Scientist: The target is a DUF192 domain-containing protein: MRLAVDPAPLIARTAAGDVAFSVEVADERGEHSAGLMFRESMPDDRGMLFVFPATQLRAFWMMNTIMALDIIFIREDGTVANIVHGKPFSPEPLESAGPVRYVLELKDGTAAAKGIAPGVHLVHPRMTTAN

The starting minibinder is: SLAEREAERLARRLSAAKSSSEVLAVRREVLEVFPGESGKAERRRVLKRQLQARQPGLTAASLDRAFASIDRFAADPDAEFIFR

Predicted complex (target, then binder):
Amino acid sequence: MRLAVDPAPLIARTAAGDVAFSVEVADERGEHSAGLMFRESMPDDRGMLFVFPATQLRAFWMMNTIMALDIIFIREDGTVANIVHGKPFSPEPLESAGPVRYVLELKDGTAAAKGIAPGVHLVHPRMTTAN
Amino acid sequence: SLAEREAERLARRLSAAKSSSEVLAVRREVLEVFPGESGKAERRRVLKRQLQARQPGLTAASLDRAFASIDRFAADPDAEFIFR
Repeated sequence: MRLAVDPAPLIARTAAGDVAFSVEVADERGEHSAGLMFRESMPDDRGMLFVFPATQLRAFWMMNTIMALDIIFIREDGTVANIVHGKPFSPEPLESAGPVRYVLELKDGTAAAKGIAPGVHLVHPRMTTAN
Repeated sequence: SLAEREAERLARRLSAAKSSSEVLAVRREVLEVFPGESGKAERRRVLKRQLQARQPGLTAASLDRAFASIDRFAADPDAEFIFR
């Protein structure tokens, strides 16, 4: 699956400054299930932002995913809850540390290289804060 | 049995899939062939065969951990497991 790149950048407000990503936005059930399946490569400044209709405990696996991923679980307020690392084709469950509303998927190693860690604030027009 | 033959057929199609649309199409058929609670064991057999085909060294313990997590998420109304 390939989605249009959203015109708004996703901004990570890291301790070392702001970092920008261009994202495809998955906001429907079929898009959430497809994700980055069979994607062979992705630039370091690209990602997929998953937008869910509710804040819940979430898990993924990598059964049909070729590319190693950083999977960033994001709370409703846009802060990083935890980060997990997806191995190609692995059935190992990759779980959020608590309820989350968004997920950002990046190429493996990008989160560490860019200073994205638990507590970092991520900003995108599709990540609306309650109130 | 007919159930075992159908599960094998569907697992082979999942293992041969090369796109997300192919995977999602076969997964819809798995639900049609093995519906509801009575079909759960056969749906899991399809997934196990696909996983083992892609990772021949996959252990029973790893599969048990994966399905335990799936069951935990299915039992919690405030949780979702996303199958990719």

Nothing here is measured; all structures and binding effects are computational predictions.

Would the binder mutant S69N be a stronger or a weaker candidate?

Colleague: Weaker, the predictions suggest. S69, in the binder's fourth helix, rests against target P93 and hydrogen-bonds to target E95. Asparagine keeps only the proline contact, and binder R65 loses its salt bridge to target E92. Together, those polar losses may explain the decline.

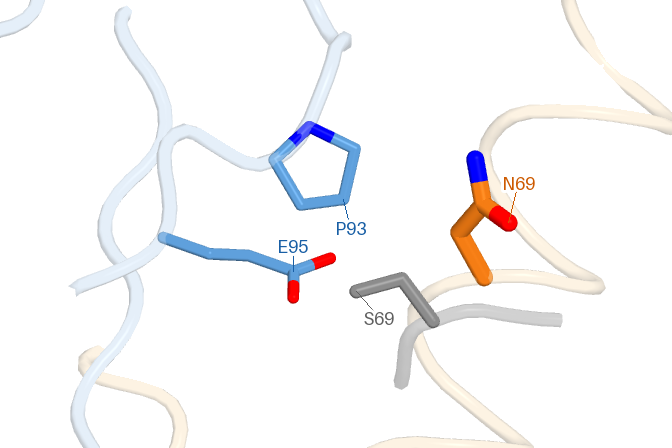
S69N beside target P93 and E95, with the old side chain gray, the new one orange and target residues blue. Dashes in these pictures mark polar contacts in a single prediction; the text follows the consensus of the predictions, so the two can differ.

Scientist: Briefly, what is the expected effect of S19F+V23S+F73V+F83V?

Colleague: It is expected to diminish binding greatly. In the parent, V23 meets target M37, F38 and N64, F73 covers target L57, R58, A59 and E95, and F83 meets target W61, while S19 only grazes target F38. The mutant cannot be placed reliably. Lost hydrophobic surface is a plausible cause, but no single change can be blamed.

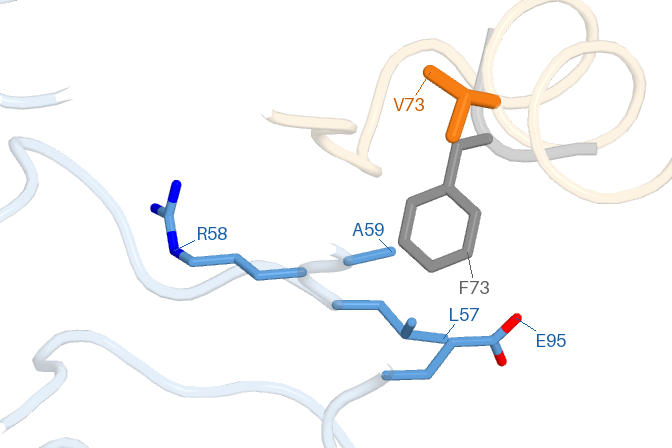
F73V with target L57, R58, A59 and E95.

Scientist: Does binding rise after R84N?

Colleague: No, it is predicted to fall. R84 ends the binder's strand and forms a salt bridge with target E105. Asparagine still touches target M37 and F60 and adds hydrogen bonds to the target backbone at H32, S33 and N64. These may not offset losing both the bridge and binder L47's contacts with target W61 and M63.

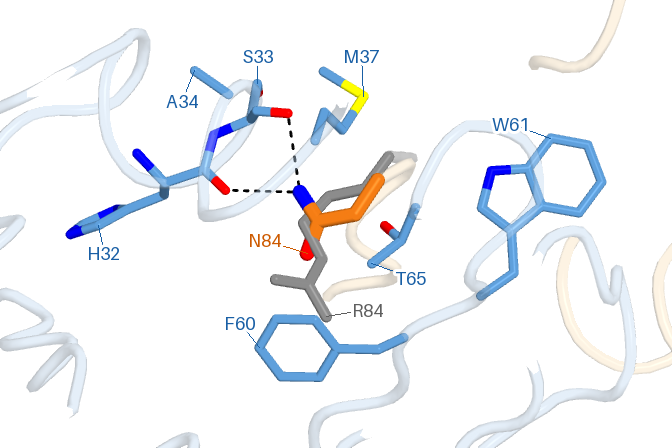
R84N with target H32, S33, M37, F60 and W61.

Scientist: Would you keep F81V or drop it?

Colleague: Drop it; predicted binding suffers. F81 extends from the binder's strand across target A59, F60 and W61, whereas valine hardly reaches even A59. It is probably too short to cover this hydrophobic patch.

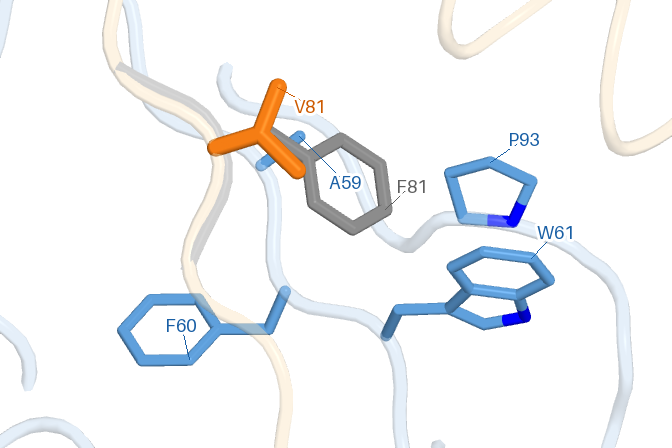
F81V with target A59, F60, W61 and P93.

Scientist: Is R72Y a stronger or a weaker candidate?

Colleague: Much weaker, by prediction. R72, in the binder's fourth helix, pairs with target E95, while tyrosine finds no lasting partner. The bridge from binder R65 to target E92 also disappears. Positive charge plausibly suits this acidic stretch, though the lost bridges may not explain the whole drop.

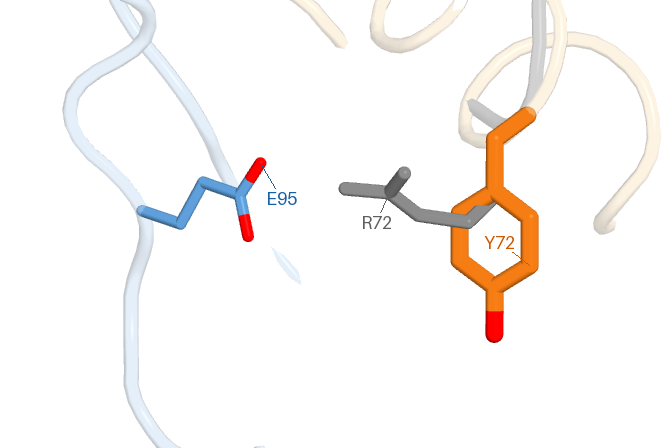
R72Y with target E95.

Scientist: What should I expect from K18I?

Colleague: Expect sharply diminished binding. Both lysine and isoleucine merely brush target F38 from a binder loop, so the local contacts don't explain it. Elsewhere, binder S20 loses target M37 and binder L47 loses target W61 and M63, which hints at an indirect effect.

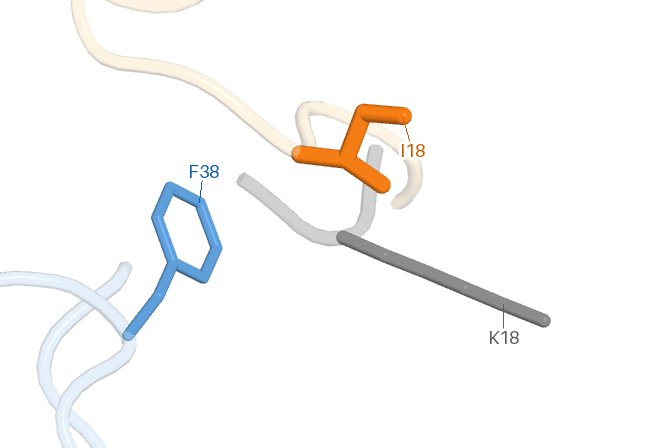
K18I with target F38.

Scientist: Tell me whether binding rises after E80Y.

Colleague: No, computed binding falls. Either residue pairs the binder's strand with the backbone of target L57 and A59, but only glutamate forms a salt bridge with target R58. The side chain's negative charge therefore seems to add something beyond the strand pairing.

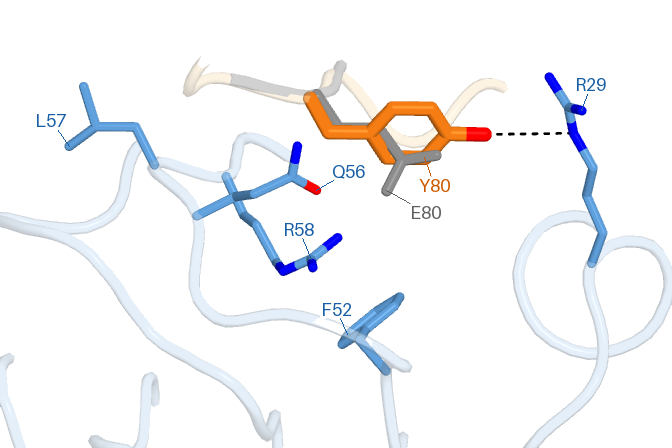
E80Y with target F52, Q56, L57 and R58.

Scientist: Do we keep or drop L51V?

Colleague: Keep it; predicted binding improves, and this mutant becomes the parent. Valine, in the binder's third helix, touches target W61, M63 and P91 just as leucine does. Binder F67 gains packing against target W61 and binder I82 gains a backbone bond to it, although some other contacts go, including binder L58 with target P91. The smaller side chain may let its neighbours settle around the tryptophan.

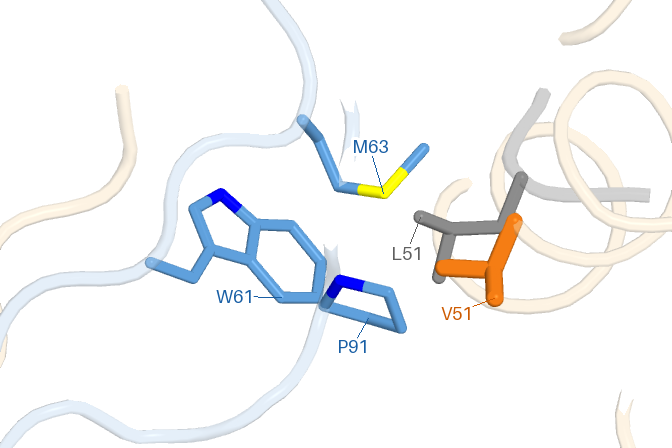
L51V with target W61, M63 and P91.

Scientist: On that new parent, would K18A be stronger or weaker?

Colleague: Neither; it is modelled as about equivalent, so the parent stays. Alanine skims target F38 as lysine does. The lysine thus looks dispensable, and the earlier penalty may reflect a poor fit of branched isoleucine in this loop.

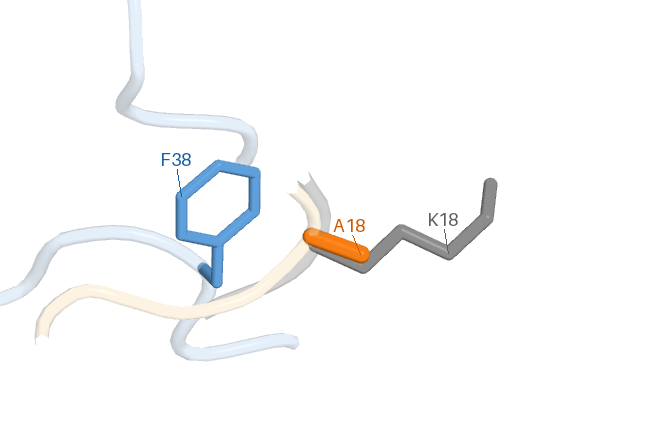
K18A with target F38.

Scientist: In short, what is the expected effect of A66S+R72A+F73Q+F81I?

Colleague: Binding is expected to diminish greatly. Binder S66 loosens the contact with target P93, and binder A72 cannot bridge to target E95. Binder Q73 hydrogen-bonds to that glutamate but gives up target L57, R58 and A59, while binder I81 retains only target A59. Charge pairing and hydrophobic coverage shrink together, so their effects can't be separated.

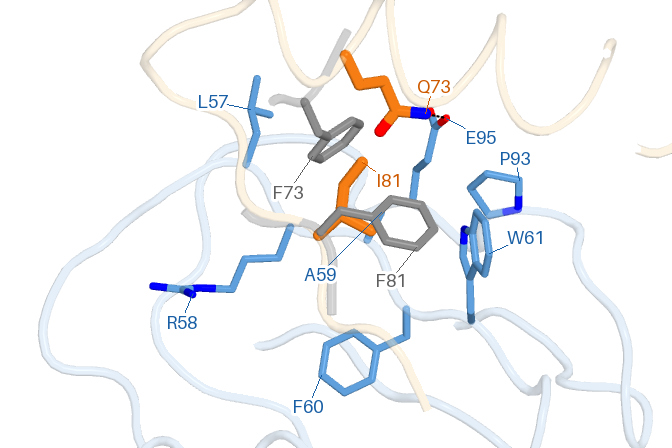
F73Q and F81I with target L57, R58, A59, F60, W61, P93 and E95.

Scientist: Does binding go up with S69K?

Colleague: No, it stays about flat in the predictions, and the parent keeps serine. Lysine still lies against target P93 and exchanges the hydrogen bond to target E95 for a salt bridge to target E92. That replacement, which asparagine lacks, may balance the loss.

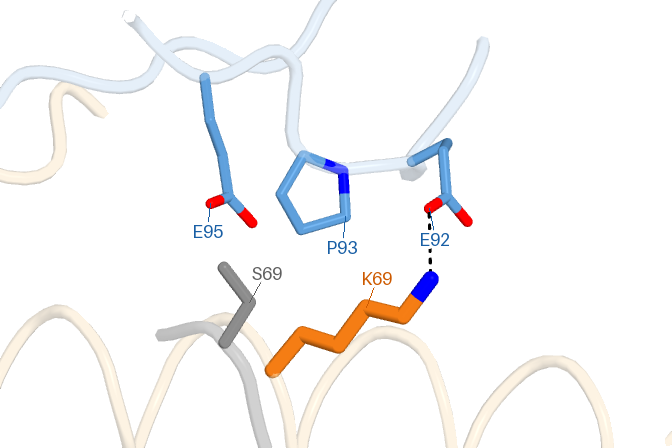
S69K with target E92, P93 and E95.

Scientist: Would you keep L24F+R27M+I70L+R84L?

Colleague: Drop it; predicted binding suffers badly. In the parent, L24 lightly touches target G30, S33 and A34, R27 grazes target M37, I70 rests on target W61, and R84 bridges to target E105. Leucine cannot make that bridge, but no dependable bound arrangement emerges for this mutant, so the responsible change is unknown.

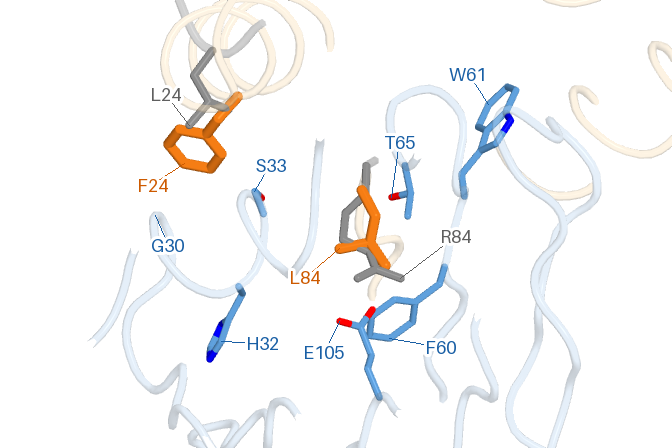
R84L and L24F with target G30, H32, S33, F60, W61 and E105.

Scientist: Would A79L make a stronger or a weaker candidate?

Colleague: Weaker, according to the predictions. Leucine keeps alanine's contact with target L57 and adds target R58, but binder D78 loses its backbone hydrogen bond to target L57. Extra bulk may pry open this end of the strand pairing.

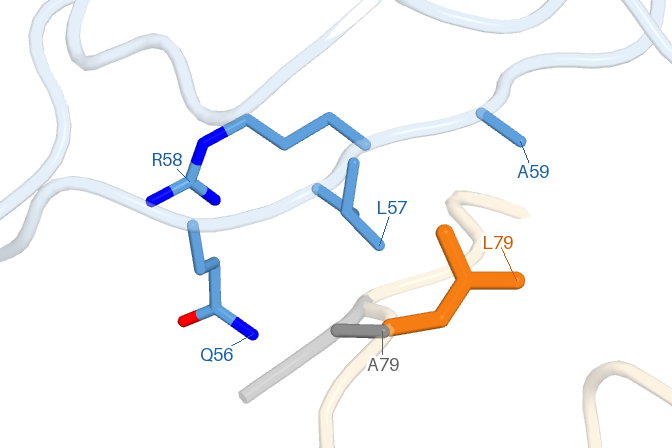
A79L with target Q56, L57, R58 and A59.

Scientist: What is A17F+V51Y+F67L+P77S expected to do?

Colleague: It is expected to weaken binding a great deal. Binder Y51 holds target W61 and M63 but loses P91, and binder S77 lacks the parent's backbone bond to target Q56. Binder position 17 still only grazes target F38, and binder L67 still meets target W61. Tyrosine may be too large where valine fits, but that change isn't tested alone.

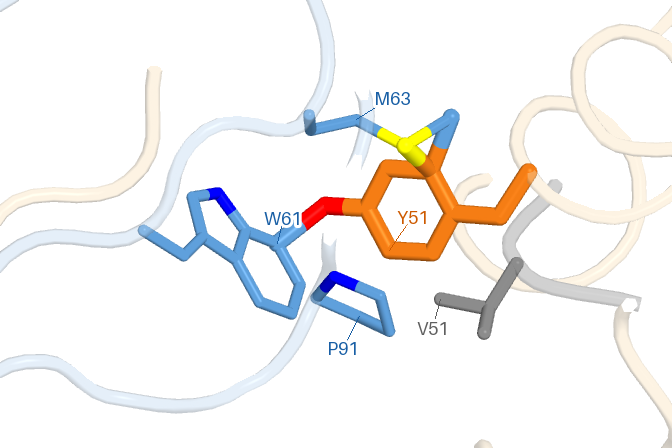
V51Y with target W61, M63 and P91.

Scientist: Does binding rise after F73W?

Colleague: No, predicted binding stays roughly level, and the parent is unchanged. Tryptophan covers target L57, R58, A59 and E95 like phenylalanine. It adds a hydrogen bond to E95 while binder R72 loses its bridge there, possibly an even trade.

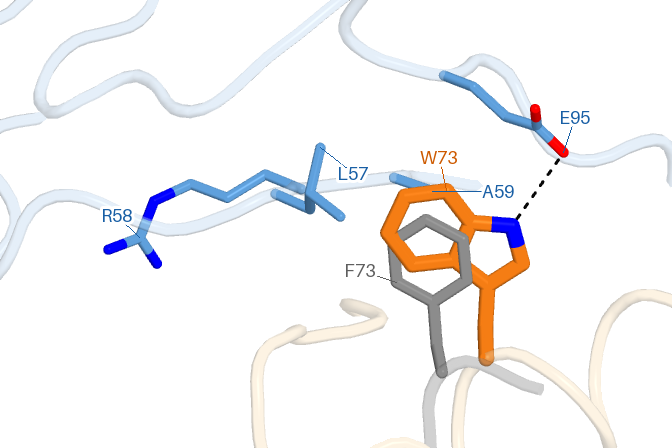
F73W with target L57, R58, A59 and E95.

Scientist: Keep or drop D76V?

Colleague: Either way; modelled binding hardly shifts, so the parent stands. Both residues make only glancing contact with target L57 from a binder loop. Binder S69 and R72 lose their bonds to target E95, while new contacts include binder I70 with target P93. Those bonds to the glutamate appear replaceable.

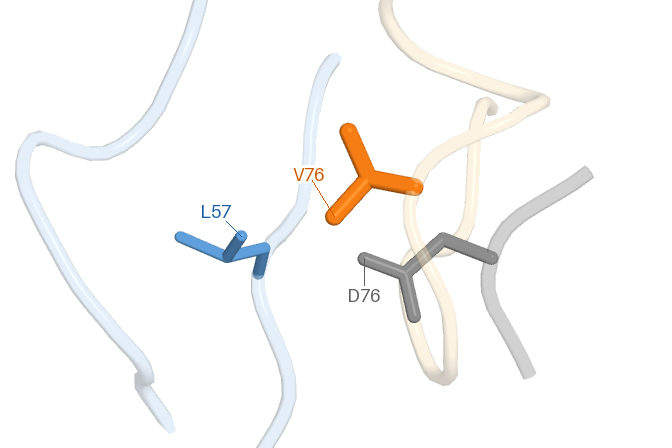
D76V with target L57.

Scientist: Is S19T+F73I+F81M+R84Q a stronger or a weaker candidate?

Colleague: Stronger, the predictions say, and it becomes the parent. Binder T19 still just brushes target F38. Binder I73 keeps target A59 and E95, trading L57 and R58 for P93. Binder M81 loses target F60 but reaches A59, W61 and P93, more than valine or isoleucine manages there.

Binder Q84 gives up the bridge to target E105 and gains hydrogen bonds to the target backbone at H32 and W61. Asparagine makes similar bonds yet fares worse alone, so glutamine can't simply be credited. The gain belongs to the combination.

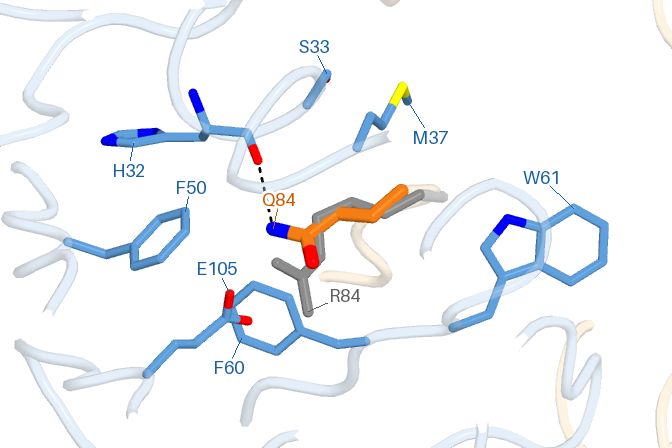
R84Q with target H32, S33, M37, F60, W61 and E105.

Scientist: Which design is best overall?

Colleague: The one carrying S19T+L51V+F73I+F81M+R84Q. It is predicted to bind far better than the start, with a confidently modelled interface. Its sequence is: SLAEREAERLARRLSAAKTSSEVLAVRREVLEVFPGESGKAERRRVLKRQVQARQPGLTAASLDRAFASIDRIAADPDAEMIFQ

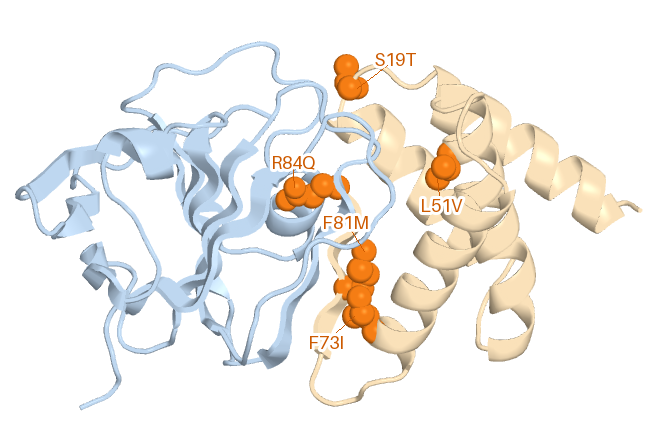
The final complex, with the target pale blue, the binder pale orange and side chains that differ from the start as orange spheres.

Scientist: So what does this target want from a binder?

Colleague: The predictions favor a binder segment, residues 78 to 84, that pairs backbone to backbone with the target from L57 to N64. Along the binder, they prefer small alanine at 79, glutamate at 80 facing target R58, and a hydrophobic side chain at 81 long enough to reach target W61, such as phenylalanine or methionine. At binder position 84, the favored designs carry a long polar residue, arginine or glutamine.

They also favor hydrophobic packing around target W61, supplied by binder positions 47, 51, 67, 70, 81 and 83, with compact valine at 51. Binder position 73 is hydrophobic in every favored design, and arginine is preferred at 72 near target E95, although its salt bridge isn't always needed.

The binder changes they discourage are valine at 81, leucine at 79, tyrosine in place of the charges at 72 or 80, asparagine at 69 or 84, and isoleucine at 18, even though that loop residue scarcely meets the target.